# Editing a nanobody against Mll0486 from Mesorhizobium japonicum

Target, Mll0486: MECVAMAGNLRVREMNQSAIVLSIPQVCATLGISRPTLDRYIKDNPSFPRKKKIGPRLVGFLRSDIETYIGSLPDA

Starting nanobody: QVKLEESGGGSVQAGGSLRLSCAASGHTSSTYSIGWFRQVPGKEREGVARIFPSYGKAWYADSVRDRFTISQDNAKNTVYLQMNSLKLEDTAIYYCTLAYLSPSDPNKVYIVWGQGTQVTVSS

Co-folded model of the target and the binder:
């Protein structure tokens, strides 16, 4: 029992500690949208993920936030 | 290596229908999406529709919502775009794209583009 709980916690902890950042082009490709559409979503869609500044010249989106957004889309 | 086989383009009168197909082979990722961009000469490409199989979700551009339907044959990794009630402004080159996340490099998104197929809508 505790081994299963620890394994689950370890997965979550490792993911949070080594969060993956997608660049703007990678987000556009992943979602299948143009850069103007992405920019419109960032500006006007309150449910869309926020950009993150990871370093002085590094901006993007957390992969986990993009995956959560995909899960919010209409059923196929 | 990943290959996309596209078919289904052509010419149709406004109000008509066309069905595009895109068969993907050679990738092994369970986390992927497949769909279409389109490009009108002289303009930037825009996303049209995309399906996210592992999520069971689809996305549509506002300009095509309720007219276009994306669907998948899971057994064959083939995706279809049914385009109904076609308008003159739907005239474009349609590109099938496959995007998938690398299981070995979490910072890589692989993108494959099809050759494109012309869709021409006339009045």
């Amino acid at each position: 029992m505790e081994c299963v709980a620890m394994a689950g916690n370890l997965r979550v902890r490792e993911m949070n500690q080594s969060a993956i950042v997608l660049s703007i082009p990678q987000v556009c490709a992943t979602l299948g949208i143009s850069r103007p559409t992405l920019d419109r979503y960032i500006k006007d869609n309150p449910s869309f993920p926020r950009k993150k500044k990871i370093g002085p010249r590094l901006v993007g989106f957390l992969r986990s936030d993009i995956e959560t957004y995909i899960g919010s889309l209409p059923d196929a | 290596q990943v290959k996309l086989e596209e078919s289904g383009g052509g010419s149709v009168q406004a109000g008509g229908s066309l069905r595009l197909s895109c068969a993907a082979s050679g990738h092994t990722s369970s986390t992927y999406s497949i769909g279409w961009f389109r490009q009108v000469p002289g303009k930037e490409r825009e996303g049209v529709a995309r399906i996210f199989p592992s999520y069971g979700k689809a996305w549509y551009a506002d300009s095509v919502r309720d007219r276009f339907t994306i669907s998948q044959d899971n057994a064959k990794n083939t995706v279809y775009l049914q385009m109904n009630s076609l308008k003159l402004e739907d005239t474009a080159i349609y590109y099938c794209t496959l995007a998938y996340l690398s299981p070995s490099d979490p910072n890589k998104v692989y993108i494959v583009w099809g050759q494109g197929t012309q869709v021409t809508v006339s009045s």

The site combined two target helices with neighbouring loops, including the tail from L73 to A76. The binder's CDR2 lay along this tail and against target L31, I33 and I70, while CDR3 reached target I20, Q26 and A29. Numbering is sequential along each chain rather than by antibody convention. All structures, gains, losses and neutral effects were computed, not measured.

## 1. L101Y

L101Y in CDR3 scored above the starting nanobody and became the working design. Leucine had only grazed target R63, whereas tyrosine packed against it and hydrogen-bonded to target E67. A longer side chain with a polar tip probably suited this charged patch.

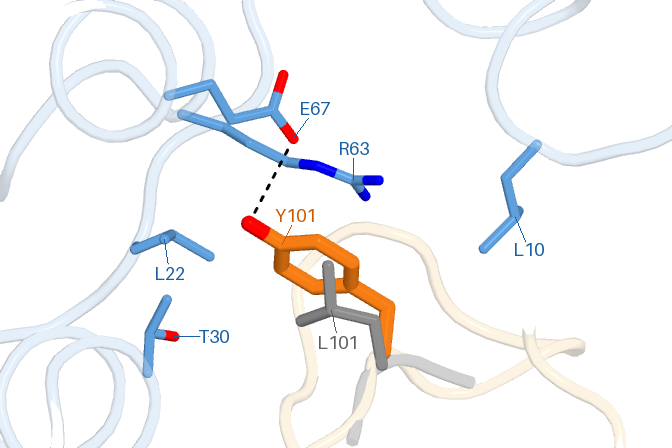
L101Y near target R63 and E67, with the old side chain gray, the new one orange and target residues blue. Here and below, any dashes link polar atoms that lie close in one sampled model; a bond that most other predictions lack is treated as absent in the text.

## 2. F52Y

F52Y in CDR2 probably scored below the working design and was set aside. Both rings contacted target L31, I70 and L73, and tyrosine added a hydrogen bond to the L31 backbone. That bond may not have repaid the cost of removing water from a hydroxyl in hydrophobic surroundings.

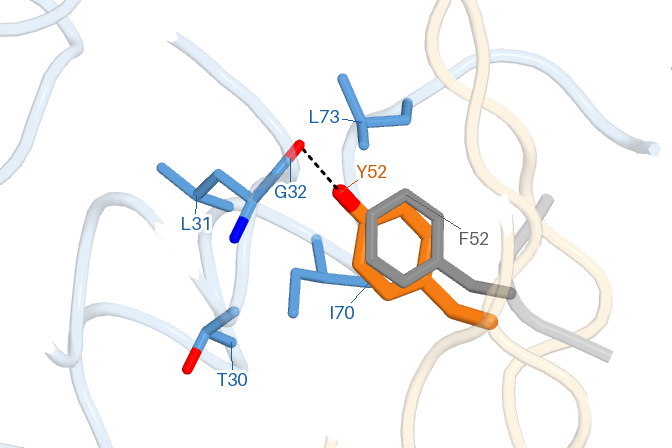
F52Y beside target L31, I70 and L73.

## 3. K57E

With K57E in CDR2, the variant scored far below the working design. Lysine had rested against target G71 and L73, hydrogen-bonded to the L73 backbone and formed a salt bridge with target D75. Glutamate yielded no reliable pose, plausibly because it lost lysine's reach and placed negative charge near D75.

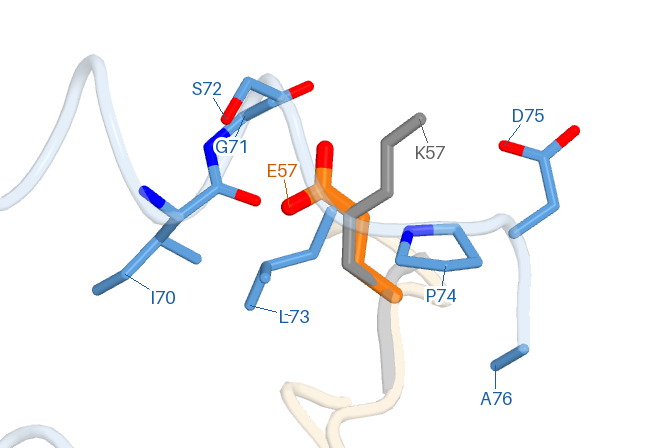
K57E laid onto the earlier pose, near target L73 and D75.

## 4. R50P

R50P in CDR2 also scored far below the working design. Arginine had contacted target G32, but the proline variant could not be placed with confidence. Proline restricts the backbone and lacks an amide hydrogen, so it may have distorted the strand supporting CDR2.

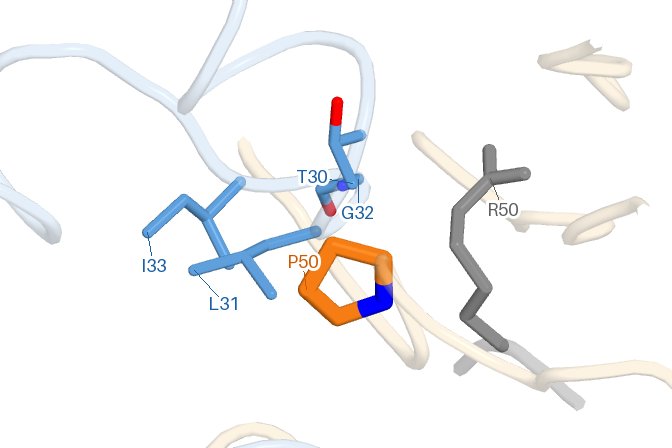
R50P laid onto the earlier pose, near target L31 and G32.

## 5. Y32F+P103S+I111T

Y32F+P103S+I111T scored above the working design, and all three edits were carried forward alongside L101Y. In CDR1, Y32 had made no steady contact, whereas F32 packed against target T30, E67 and I70. In CDR3, position 103 still lacked a steady partner, and T111 only brushed target A29, where isoleucine had packed. Binder Y55 gained a hydrogen bond to target E67, while binder Y101 retained only its packing on target R63.

Removing the hydroxyl may have let the CDR1 ring settle against the target, but no variant isolated that edit.

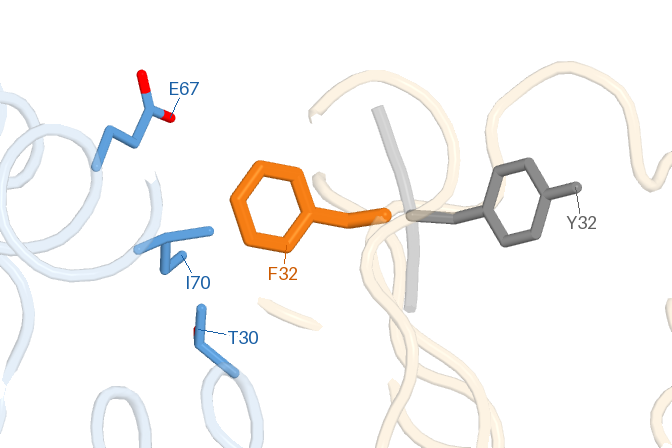
Y32F beside target T30, E67 and I70.

## 6. F52Y+G56N+Y101L

F52Y+G56N+Y101L scored about level with the working design and was not adopted. Binder Y52 added its bond to the target L31 backbone, N56 preserved a backbone bond with target A76, and L101 scarcely reached target R63. Elsewhere, binder W59 gained packing against target T37 and Y41, while binder F32, S33 and V109 lost contacts. These shifts may have cancelled out.

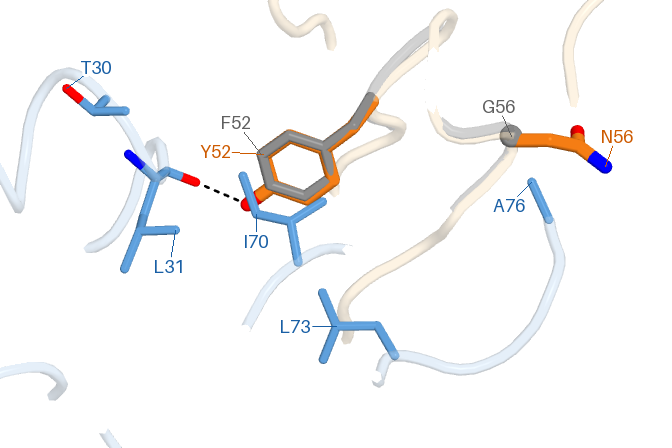
F52Y and G56N with target L31, I70, L73 and A76.

## 7. F52Y+G56N+N107P

F52Y+G56N+N107P scored below the working design. Binder Y52 and N56 behaved as before. In CDR3, N107 had hydrogen-bonded to the target V21 backbone and, through its own backbone, to target Q26. Proline exchanged these bonds for packing on target I20, and neighbouring binder P106 lost its contacts with target I20 and R63. Disruption of this loop was a likely cause, although N107P was not tested alone.

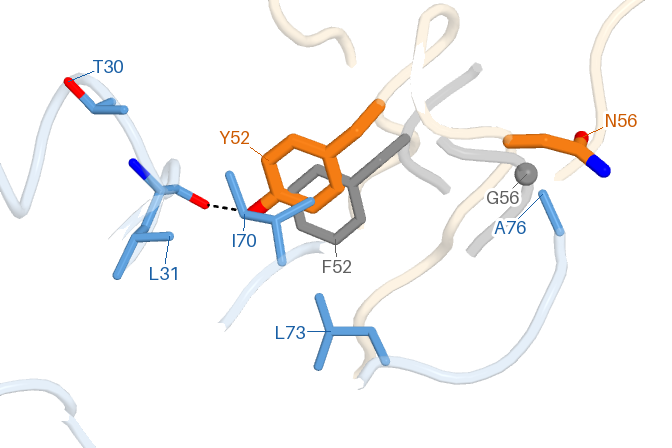
F52Y and G56N near target T30, L31, I70 and A76.

## 8. A99T+Y101L+N107P

The CDR3 combination A99T+Y101L+N107P scored below the working design. Threonine hydrogen-bonded to the backbone of target A29, which alanine had only grazed, but leucine loosened the contact with target R63. P107 again gave up the asparagine's bonds, and binder P106 again lost its partners. The repeated pattern strengthened the case against proline at 107.

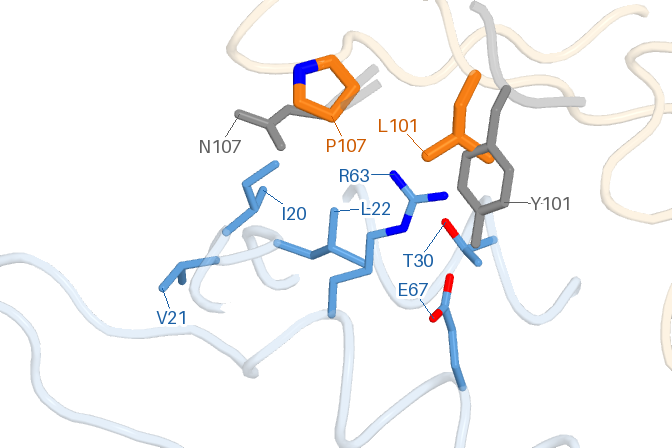
N107P and Y101L with target I20, V21 and R63.

## 9. F52Y+A99T+Y101L

F52Y+A99T+Y101L roughly matched the working design, which was retained. Binder Y52 bonded to the target L31 backbone, while T99 and L101 made only glancing contact with target A29 and R63, respectively. Gains at binder F37, R50 and W59 may have offset losses at F32, S33 and V109. Since A99T+Y101L was tolerated here, suspicion for the previous decline again fell on N107P.

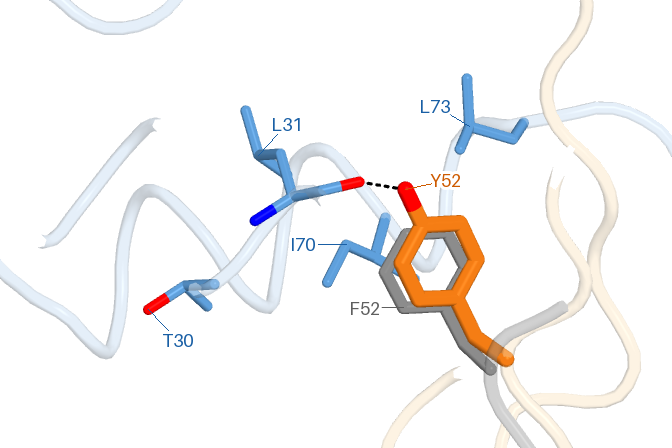
F52Y with target T30, L31, I70 and L73.

## 10. R50P+G56Y+A58P

R50P+G56Y+A58P scored far below the working design and gave no dependable pose. Binder R50 had packed against target L31 and G32, while G56 and A58 had paired backbone to backbone with target A76 and P74. Proline at 58 could have disturbed that pairing, but R50P alone had already caused a large drop.

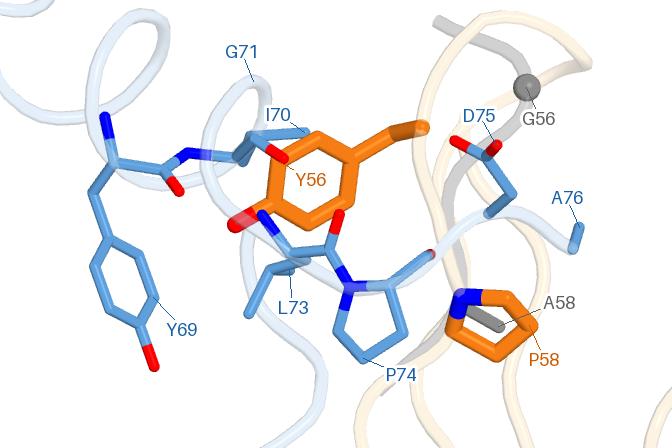
G56Y and A58P laid onto the earlier pose, near target P74 and A76.

## 11. Y101M

Y101M scored on a par with the working design and was not kept. Methionine maintained the packing against target R63 and also reached target L22. In this background, a long, flexible side chain apparently served as well as a ring.

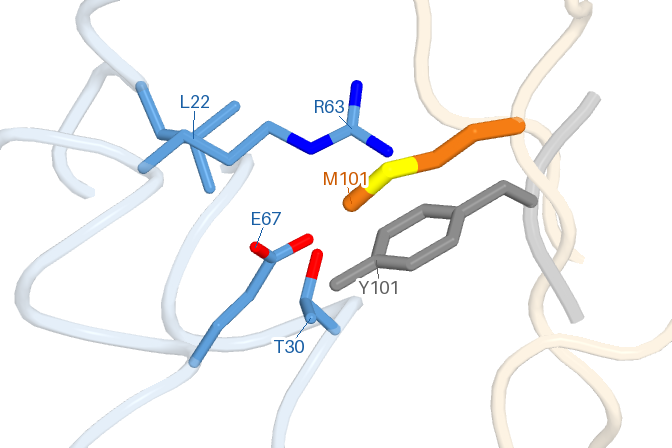
Y101M beside target L22 and R63.

## 12. G56N

G56N alone left the outcome essentially unchanged, so glycine stayed. Both residues made the same hydrogen bond with target A76. Because it joined the two backbones, it presumably needed nothing from the added side chain.

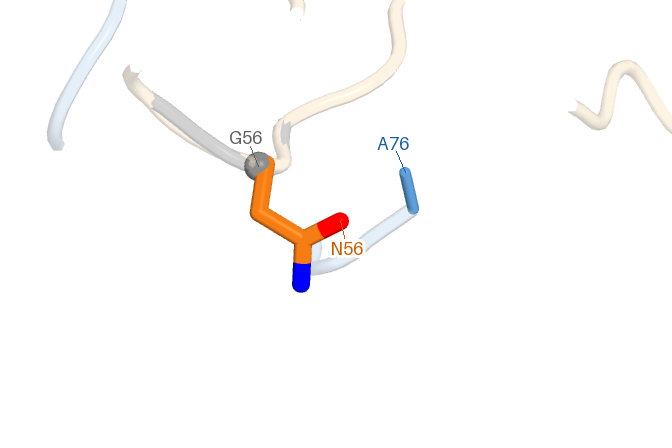
G56N beside target A76.

## 13. Y55R+G56S+W59Y

Y55R+G56S+W59Y in CDR2 scored far below the working design, with no trustworthy pose. Binder Y55 had contacted target E67 and I70, and G56 had bonded to target A76. Binder W59 had covered target I33 and L73 and hydrogen-bonded to target Y41. Reduced aromatic packing was a plausible cause, but the edits' effects could not be separated.

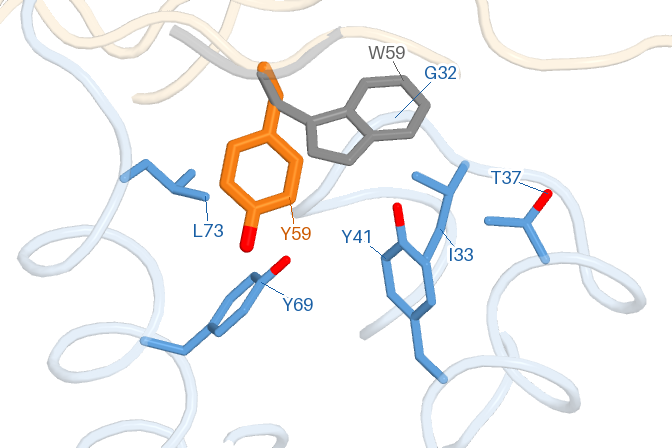
W59Y laid onto the earlier pose, near target I33, Y41 and L73.

## 14. S33E

S33E in CDR1 scored far below the working design. Serine had hydrogen-bonded to the target T30 backbone, whereas glutamate left the binder's placement uncertain. Its longer, charged side chain cannot normally donate such a bond and may have been too bulky.

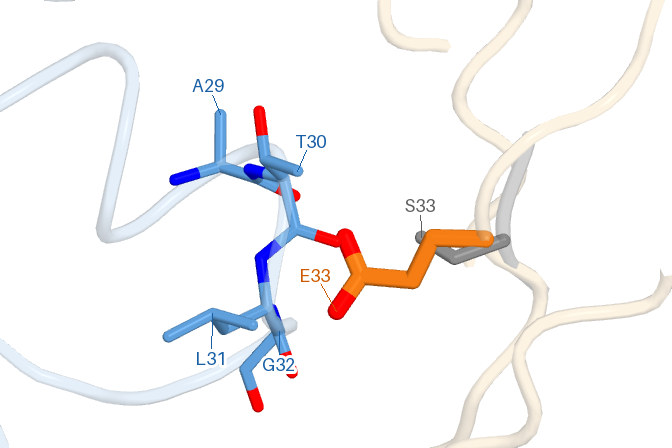
S33E laid onto the earlier pose, near target T30.

## 15. F52I

After F52I, the variant scored far below the working design and had no reliable pose. Phenylalanine had spanned target L31, I70 and L73. Isoleucine is also hydrophobic, but shorter and branched. Together with the milder effect of tyrosine, this suggested that the patch needed a broad, flat ring.

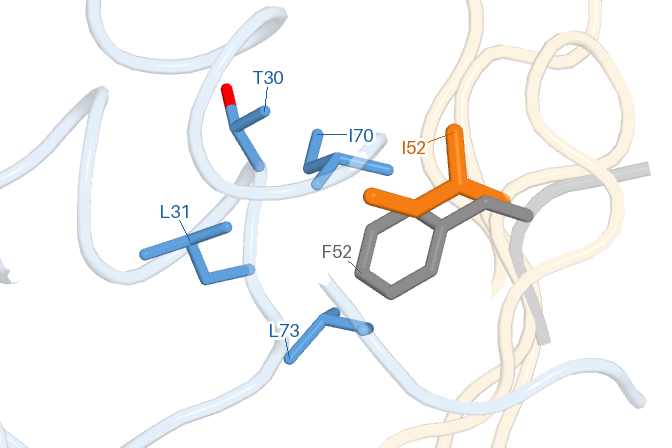
F52I laid onto the earlier pose, near target L31, I70 and L73.

## 16. K57N

K57N scored far below the working design, leaving the pose unresolved. Lysine had lain along target I70, G71 and L73 and paired with target D75. Asparagine is neutral, so repulsion could not explain both this result and K57E. Loss of lysine's length and positive charge fitted both.

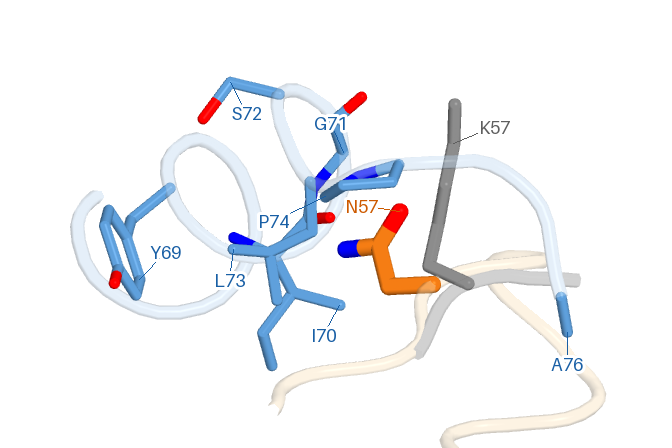
K57N laid onto the earlier pose, near target I70, G71 and L73.

## 17. F32R+S33Y+W59R

F32R+S33Y+W59R scored far below the working design and could not be positioned reliably. Arginines replaced the rings that had met target I70, I33 and L73, and tyrosine replaced the small serine bonded to target T30. Buried charge and crowding were both possible causes, and no single edit could be blamed.

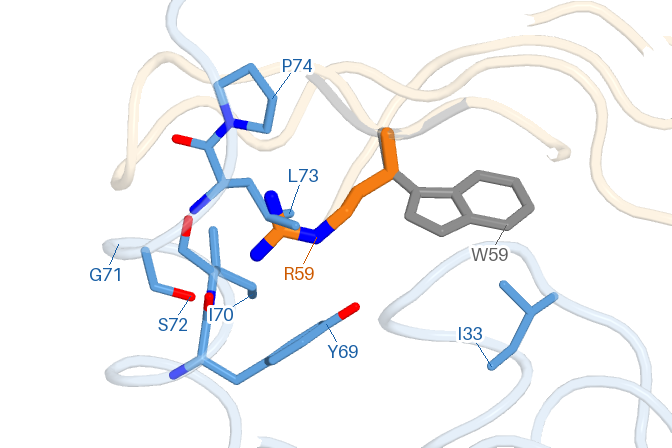
W59R laid onto the earlier pose, near target I33 and L73.

## The final design

The best design was variant 5, carrying Y32F+L101Y+P103S+I111T. It scored far above the starting nanobody, and its interface was predicted with confidence.

Final sequence: QVKLEESGGGSVQAGGSLRLSCAASGHTSSTFSIGWFRQVPGKEREGVARIFPSYGKAWYADSVRDRFTISQDNAKNTVYLQMNSLKLEDTAIYYCTLAYYSSSDPNKVYTVWGQGTQVTVSS

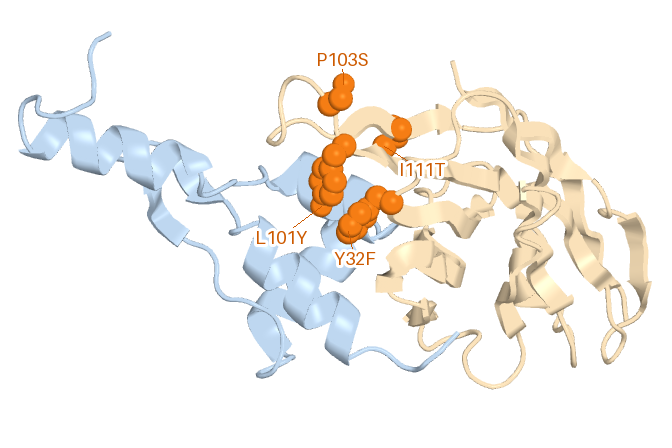
The final complex, with the target pale blue, the binder pale orange and side chains that differ from the start as orange spheres.

## What this target wants from a binder

The predictions favored an interface carried by CDR2. Aromatic binder residues F52, Y55 and W59 covered the hydrophobic surface of target L31, I33, I70 and L73, with binder F32 joining from CDR1. The long, positive binder K57 paired with target D75, while the backbone at binder 56 and 58 held the target's tail. Small, polar binder S33 and the amide-bearing N107 supplied further hydrogen bonds. Binder position 101 accepted tyrosine or methionine against target R63, and position 56 accepted glycine or asparagine.

The predictions disfavored proline at binder 50 and probably at 107, isoleucine in place of the ring at 52, glutamate at 33, and shorter neutral or acidic residues at 57. An extra hydrogen bond, as F52Y showed, did not by itself improve a design.